# A nanobody against the regulator of nucleoside diphosphate kinase

The surface covered by this nanobody combined strands, a neighbouring loop and a little helix, presenting both greasy side chains and exposed backbone. It belonged to the regulator of nucleoside diphosphate kinase from Sphingobacteriaceae, possibly a single domain of that protein. All structures and binding effects here were model predictions, and experiments might show something different.

Target sequence: MKTEQLVITKKEYDLLLNHLKLSSRLSDFNKNKLHNELKTAKVVSKQDLPEDAIVIDALVTIRDVESKQEFTFHLVAPEQANMKLNKLSVLAPIGIALLGYTSGALVDWEMPNGVKKFEVVKVGQVAPEKNEVA

Starting nanobody: QVQLQESGGGLVQAGGSLRLSCAASGTIRNLFLMGWYRQAPGKERELVAGILIFDMLYYADSVKSRFTISRDNAKNTVYLQMNSLKPEDTAVYYCAARESTIRPRVYWGQGTQVTVSS

The two are predicted to dock like this:
Amino acid sequence: MKTEQLVITKKEYDLLLNHLKLSSRLSDFNKNKLHNELKTAKVVSKQDLPEDAIVIDALVTIRDVESKQEFTFHLVAPEQANMKLNKLSVLAPIGIALLGYTSGALVDWEMPNGVKKFEVVKVGQVAPEKNEVA
Amino acid sequence: QVQLQESGGGLVQAGGSLRLSCAASGTIRNLFLMGWYRQAPGKERELVAGILIFDMLYYADSVKSRFTISRDNAKNTVYLQMNSLKPEDTAVYYCAARESTIRPRVYWGQGTQVTVSS
């Protein structure tokens, strides 16, 4: 694991905490993962985030460690989700799994068909526009 | 590089059901979405249902609870079960596959007509 401690804003912290509290469909694996991450999370202002931290509005490239397939998508606030533009809500399962990680991190998340491992390949700040298109 | 073949469209009375199939062949990798769009006359294409990366599911509000999307990975085939059909569901339904890249390419099937009579 490339990072031991999530470094996130209060907005993301509250989002993850609320998801942990209210989701009836989280696996025991995912519940324990989120619980441990939030227990040790460092809550900072946006200015103090690492440049490559995955936060709302991040452009993220991840790699499935097993298949080596790479995926690029934009994590956005739920009201800005747009499948035509590869904009995923941060409340989607993969968004919940990735918030607070940085490039190089290895992230485990349990899917219905087993635990998947992803590597965070790149976290971009290149032209993420929530007001410009769509 | 990706070729999509739809089947299953047709004419059905309101309240009825229809099942669409989309078989994919060719080089299938790094897809953000595979699913179904529809286009009614004079309207833009809209995404109706999709299987996204990591098996996440999307449904347009107008069809959720009535439509179910599923996949048979062994056959590279995606299905759309359409129940409780309404006249406003009348459209050409297109299977689509979209790449998971910054500038995603979209591959389209030729479309299948669904007509729901009242």
């Amino acid at each position: 694991m490339k990072t031991e401690q999530l470094v996130i804003t209060k907005k993301e912290y509250d989002l993850l905490l609320n998801h942990l509290k209210l989701s009836s469909r989280l696996s025991d694996f995912n519940k324990n993962k989120l619980h441990n991450e939030l227990k040790t999370a460092k809550v900072v202002s946006k200015q103090d985030l690492p440049e490559d931290a995955i936060v709302i509005d991040a452009l993220v490239t991840i790699r499935d460690v097993e298949s080596k397939q790479e995926f690029t998508f934009h994590l956005v606030a739920p009201e800005q989700a747009n499948m035509k533009l590869n904009k995923l809500s941060v409340l989607a399962p993969i968004g919940i799994a990735l918030l607070g990680y940085t490039s190089g991190a290895l992230v485990d998340w349990e899917m219905p068909n087993g635990v998947k491992k992803f590597e965070v390949v790149k976290v971009g700040q290149v032209a993420p526009e929530k007001n410009e298109v769509a | 590089q990706v070729q999509l073949q739809e089947s299953g469209g047709g004419l059905v009375q309101a309240g009825g059901s229809l099942r669409l199939s989309c078989a994919a062949s060719g080089t299938i990798r790094n897809l953000f979405l595979m699913g179904w769009y529809r286009q009614a006359p004079g309207k833009e294409r809209e995404l109706v249902a999709g299987i996204l990366i990591f098996d996440m599911l999307y449904y347009a509000d107008s069809v959720k609870s009535r439509f179910t999307i599923s996949r048979d990975n062994a056959k590279n085939t995606v299905y759309l079960q359409m129940n409780s059909l309404k006249p406003e569901d009348t459209a050409v339904y297109y299977c689509a596959a979209r790449e998971s890249t910054i500038r995603p390419r979209v591959y389209w099937g030729q479309g299948t007509q669904v007509t729901v009579s009242s």

Numbering ran sequentially along each chain, without an antibody scheme. Each mutant was made from, and compared with, the best design so far, called the template.

## CDR1 and CDR2 at the hydrophobic patch

The first mutant, F to Q at position 32 in CDR1, was predicted to bind more weakly. The binder's F32 had packed against target F73, M83, N86 and L88, whereas the mutant could not be placed on the target with confidence. A flexible, polar amide was probably a poor substitute for a ring in these mostly greasy surroundings.

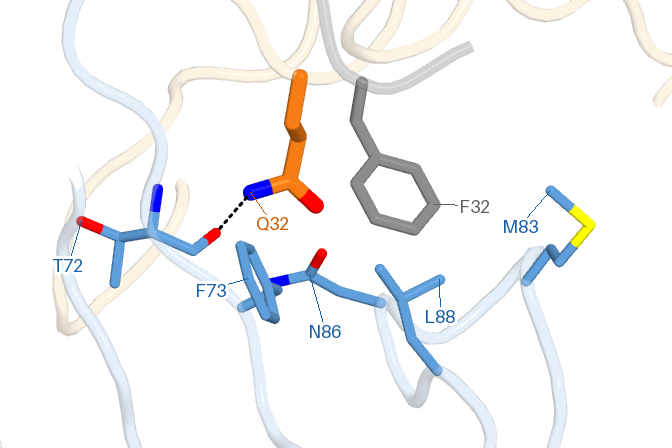
F to Q at position 32 near target F73, M83, N86 and L88, with the old side chain gray, the new one orange and target residues blue. These views use one predicted model apiece and draw its polar contacts as dashes; the text counts only contacts that most of the models share.

Changing I to P at position 53 in CDR2 was predicted to destabilize the complex. I53 had rested on target F71, F73 and L88, and no reliable binding mode emerged with proline. Its short ring may have covered less of the patch or distorted the loop.

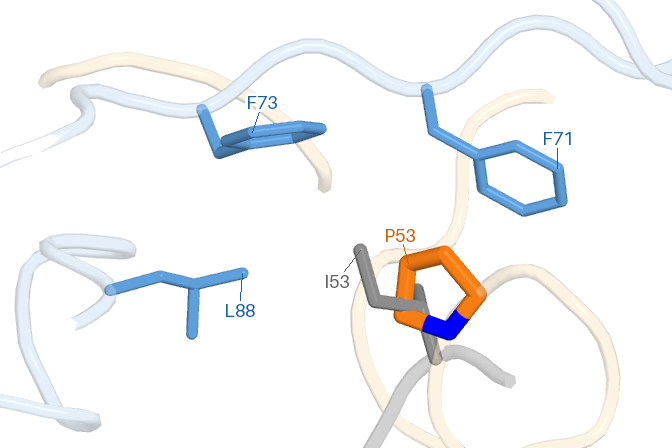
I to P at position 53, with target F71, F73 and L88.

Next door, L to V at position 52 was expected to enhance affinity, and this mutant became the template. Both side chains packed against target M83, so the contacts did not explain the gain. The smaller, branched valine may have suited the local backbone better.

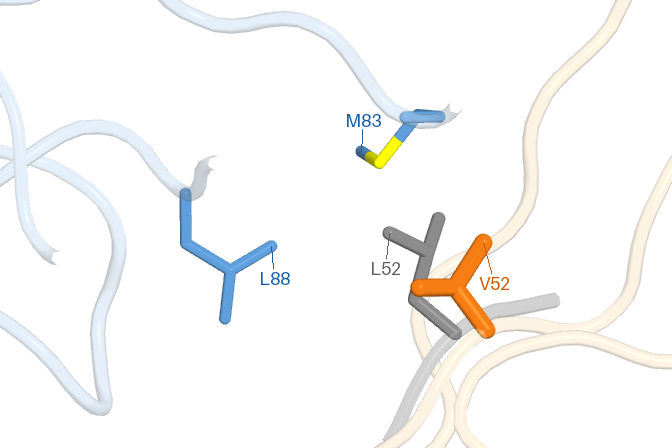
L to V at position 52, with target M83 and L88.

With L to M at position 31, predicted affinity was essentially unchanged. Either side chain only grazed target F71, consistent with a peripheral position. The binder's R29 gained packing against target Q69 and a hydrogen bond to the backbone of S67, without evident benefit. The template kept leucine.

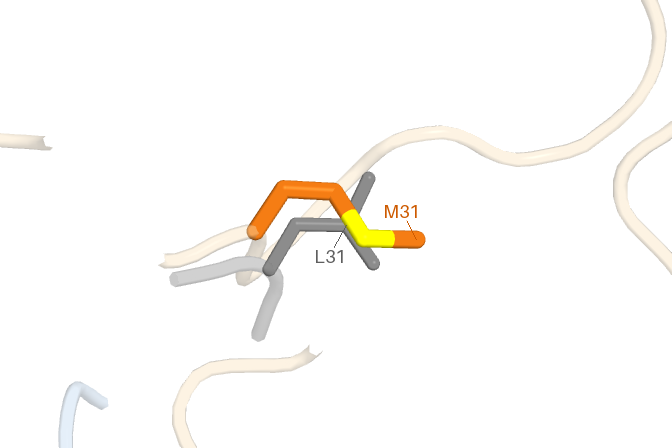
L to M at position 31, with no target residue near enough to draw.

The mutant carrying F to S at position 32 was expected to be a weaker binder and was set aside. Serine merely brushed target N86, giving up the ring's hydrophobic packing. In CDR3, E99 and S100 lost backbone hydrogen bonds to target N86 and T72, respectively. New packing of binder N30 on target E70 and binder I102 on target K122 apparently did not compensate.

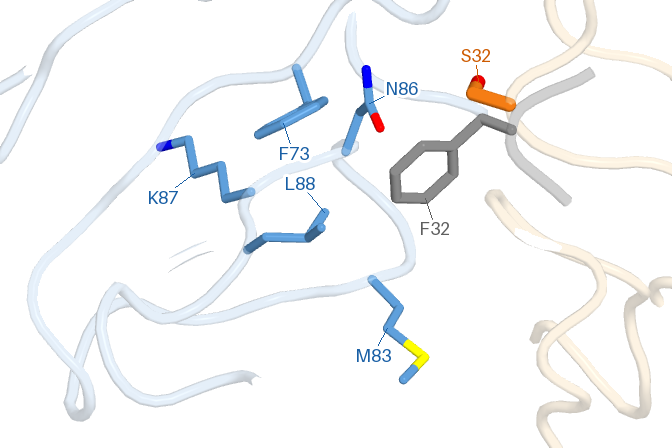
F to S at position 32, with target F73, M83, N86 and L88.

## CDR3 and the edge of the target strand

Substituting S to R at position 100 was predicted to destabilize the complex severely. S100 had packed on target F71 and hydrogen-bonded to the backbone of T72, partly through its own backbone. The arginine mutant had no dependable placement, perhaps because so close an approach left little room for a long side chain.

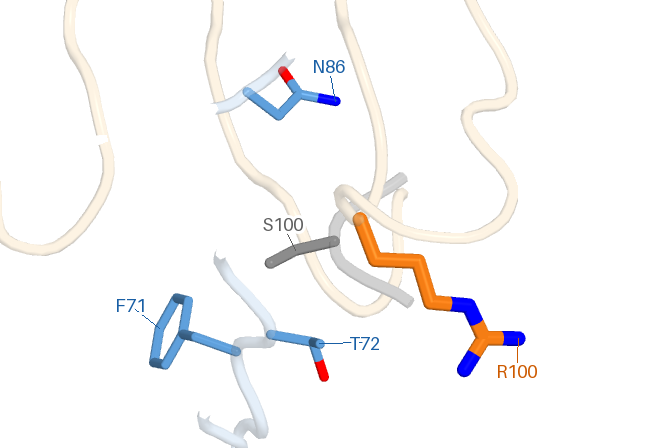
S to R at position 100, with target F71, T72 and N86.

A double mutant, V to L at position 52 with S to H at position 100, had much lower predicted affinity. No confident arrangement replaced the packing of V52 on target M83 or the bonds from S100 to target T72. Crowding by histidine would fit the arginine result, but this mutant also undid the favorable valine substitution, so the loss could not be assigned to either alone.

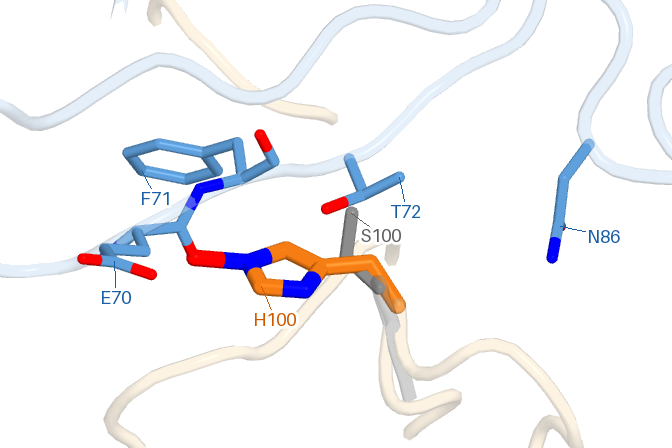
S to H at position 100, with target E70, F71, T72 and N86.

The mutant with I to E at position 102 was predicted to bind more tightly and became the template. Isoleucine had scarcely reached target T72, while glutamate packed on L59 and formed a salt bridge with K122. The binder's F54 also gained contact with target M111. Pairing a negative charge with the lysine plausibly put an underused position to work.

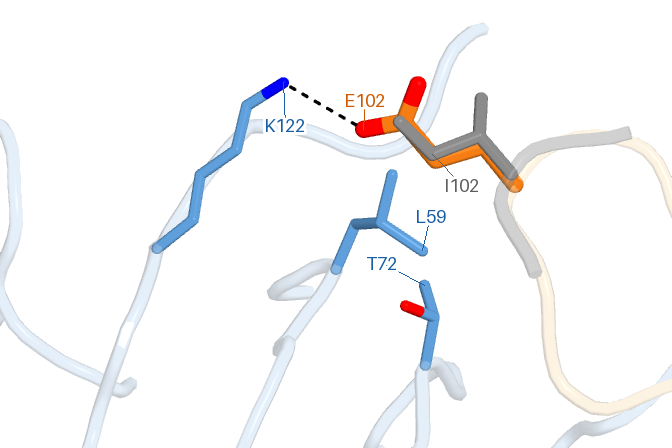
I to E at position 102, with target L59, T72 and K122.

## The rim and centre of the interface

Together, N to A at position 30 and V to T at position 106 were predicted to stabilize the complex, and both were carried forward. N30 had lightly touched target Q69 and E70, whereas alanine packed against F71. Neither residue at 106 made a lasting target contact. A methyl group on an aromatic ring was a plausible benefit, though neither substitution was tested alone.

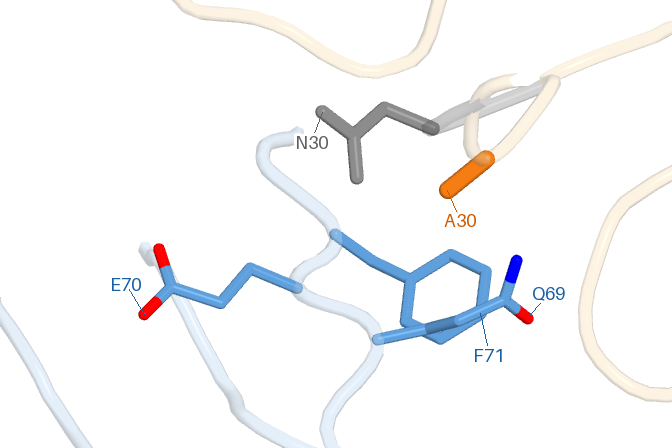
N to A at position 30, with target Q69, E70 and F71.

For F to V at position 32, predicted affinity was far lower. The ring's packing on target F73, M83, N86 and L88 gave way to an uncertain binding mode. Valine is hydrophobic too, which suggested that size and shape also mattered here.

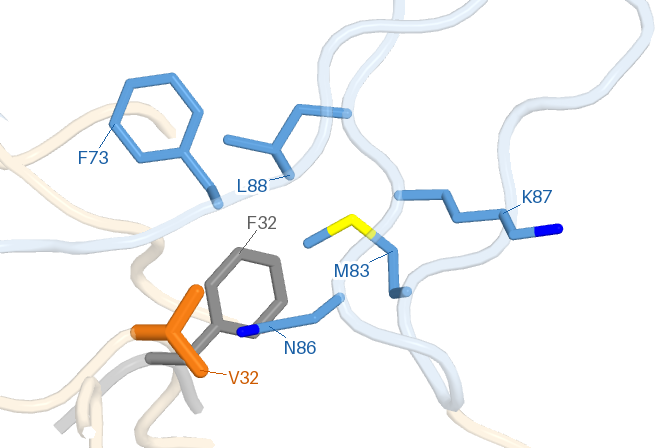
F to V at position 32, with target F73, M83, N86 and L88.

In CDR3, P to F at position 104 was expected to reduce affinity sharply. Proline had only skimmed target N86, while phenylalanine packed on L59, H74 and N86. These added contacts did not account for the result; proline may have been holding the loop in a useful shape.

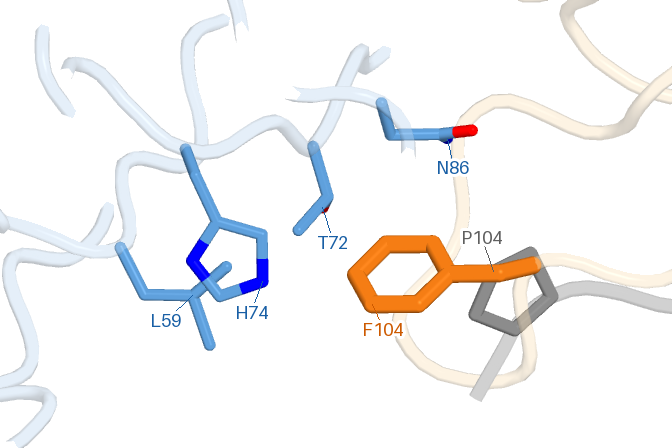
P to F at position 104, with target L59, H74 and N86.

Changing F to G at position 32 was expected to give a much weaker binder. Of the ring's contacts, only a faint touch on target N86 remained. The binder's F54 and M56 also lost their packing on target F73 and L88, respectively, although R98 gained contact with target L85 and E102 with target L59. Removing the ring seemed to loosen the surrounding hydrophobic cluster.

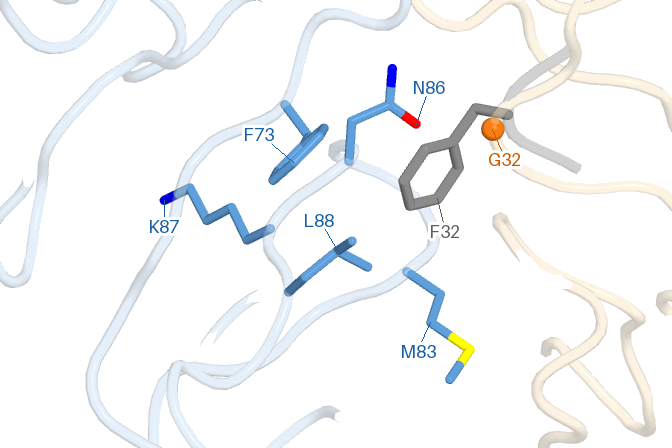
F to G at position 32, with target F73, M83, N86 and L88.

## The target loop and the adjoining patch

The conservative substitution R to K at position 98 was predicted to weaken binding. R98 had packed on target K84 and N86 and hydrogen-bonded to N86 and the K84 backbone. Lysine kept those bonds but lost the packing on K84, while binder E102 picked up contact with target L59. Arginine's broad, flat guanidinium group probably fitted this loop better than charge alone could.

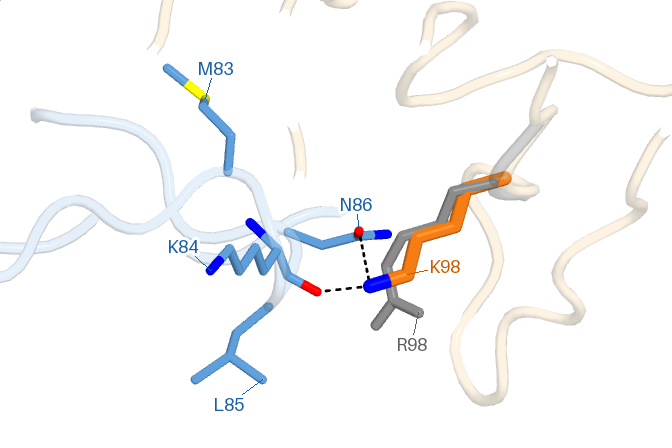
R to K at position 98, with target M83, K84, L85 and N86.

With R to Y at position 98, the mutant was predicted to bind far more weakly and could not be positioned confidently. A rigid, neutral ring presumably could not reproduce arginine's reach and hydrogen bonding to target K84 and N86.

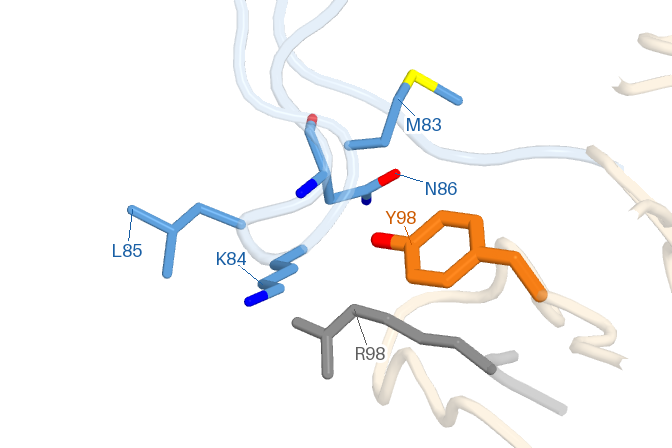
R to Y at position 98, with target M83, K84, L85 and N86.

Predicted affinity was also much lower for I to R at position 53. Arginine retained contact with target F71 but lost F73 and L88. New packing of binder F54 on target L88 and binder D55 on target P112 did not offset this. Like proline, arginine apparently could not replace isoleucine's nonpolar fit.

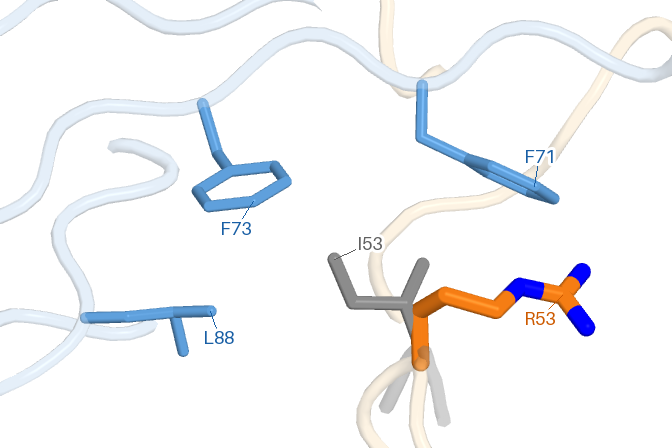
I to R at position 53, with target F71, F73 and L88.

## The interface as a whole

The best design carried N to A at position 30, L to V at position 52, I to E at position 102 and V to T at position 106. It was predicted to bind far more tightly than the starting nanobody, with a confidently modelled interface.

Final nanobody: QVQLQESGGGLVQAGGSLRLSCAASGTIRALFLMGWYRQAPGKERELVAGIVIFDMLYYADSVKSRFTISRDNAKNTVYLQMNSLKPEDTAVYYCAARESTERPRTYWGQGTQVTVSS

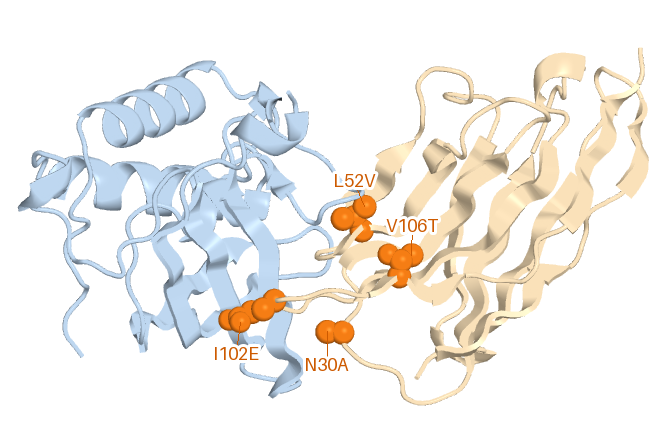
The final complex, with the target pale blue, the binder pale orange and side chains differing from the start as orange spheres.

The predictions favored hydrophobic cover for target F71, F73, M83 and L88, with a large aromatic residue at binder position 32, isoleucine at 53 and valine over leucine at 52. The binder's F54, M56 and Y58 extended that cover but were never varied. In CDR3, they favored arginine at 98 against the target loop, a small serine at 100 against the T72 backbone, glutamate at 102 facing target K122, and proline at 104. Alanine at 30 and threonine at 106 were supported only as a pair. The changes to avoid were shrinking position 32, putting proline or arginine at 53, replacing R98, and adding bulk at 100 or 104.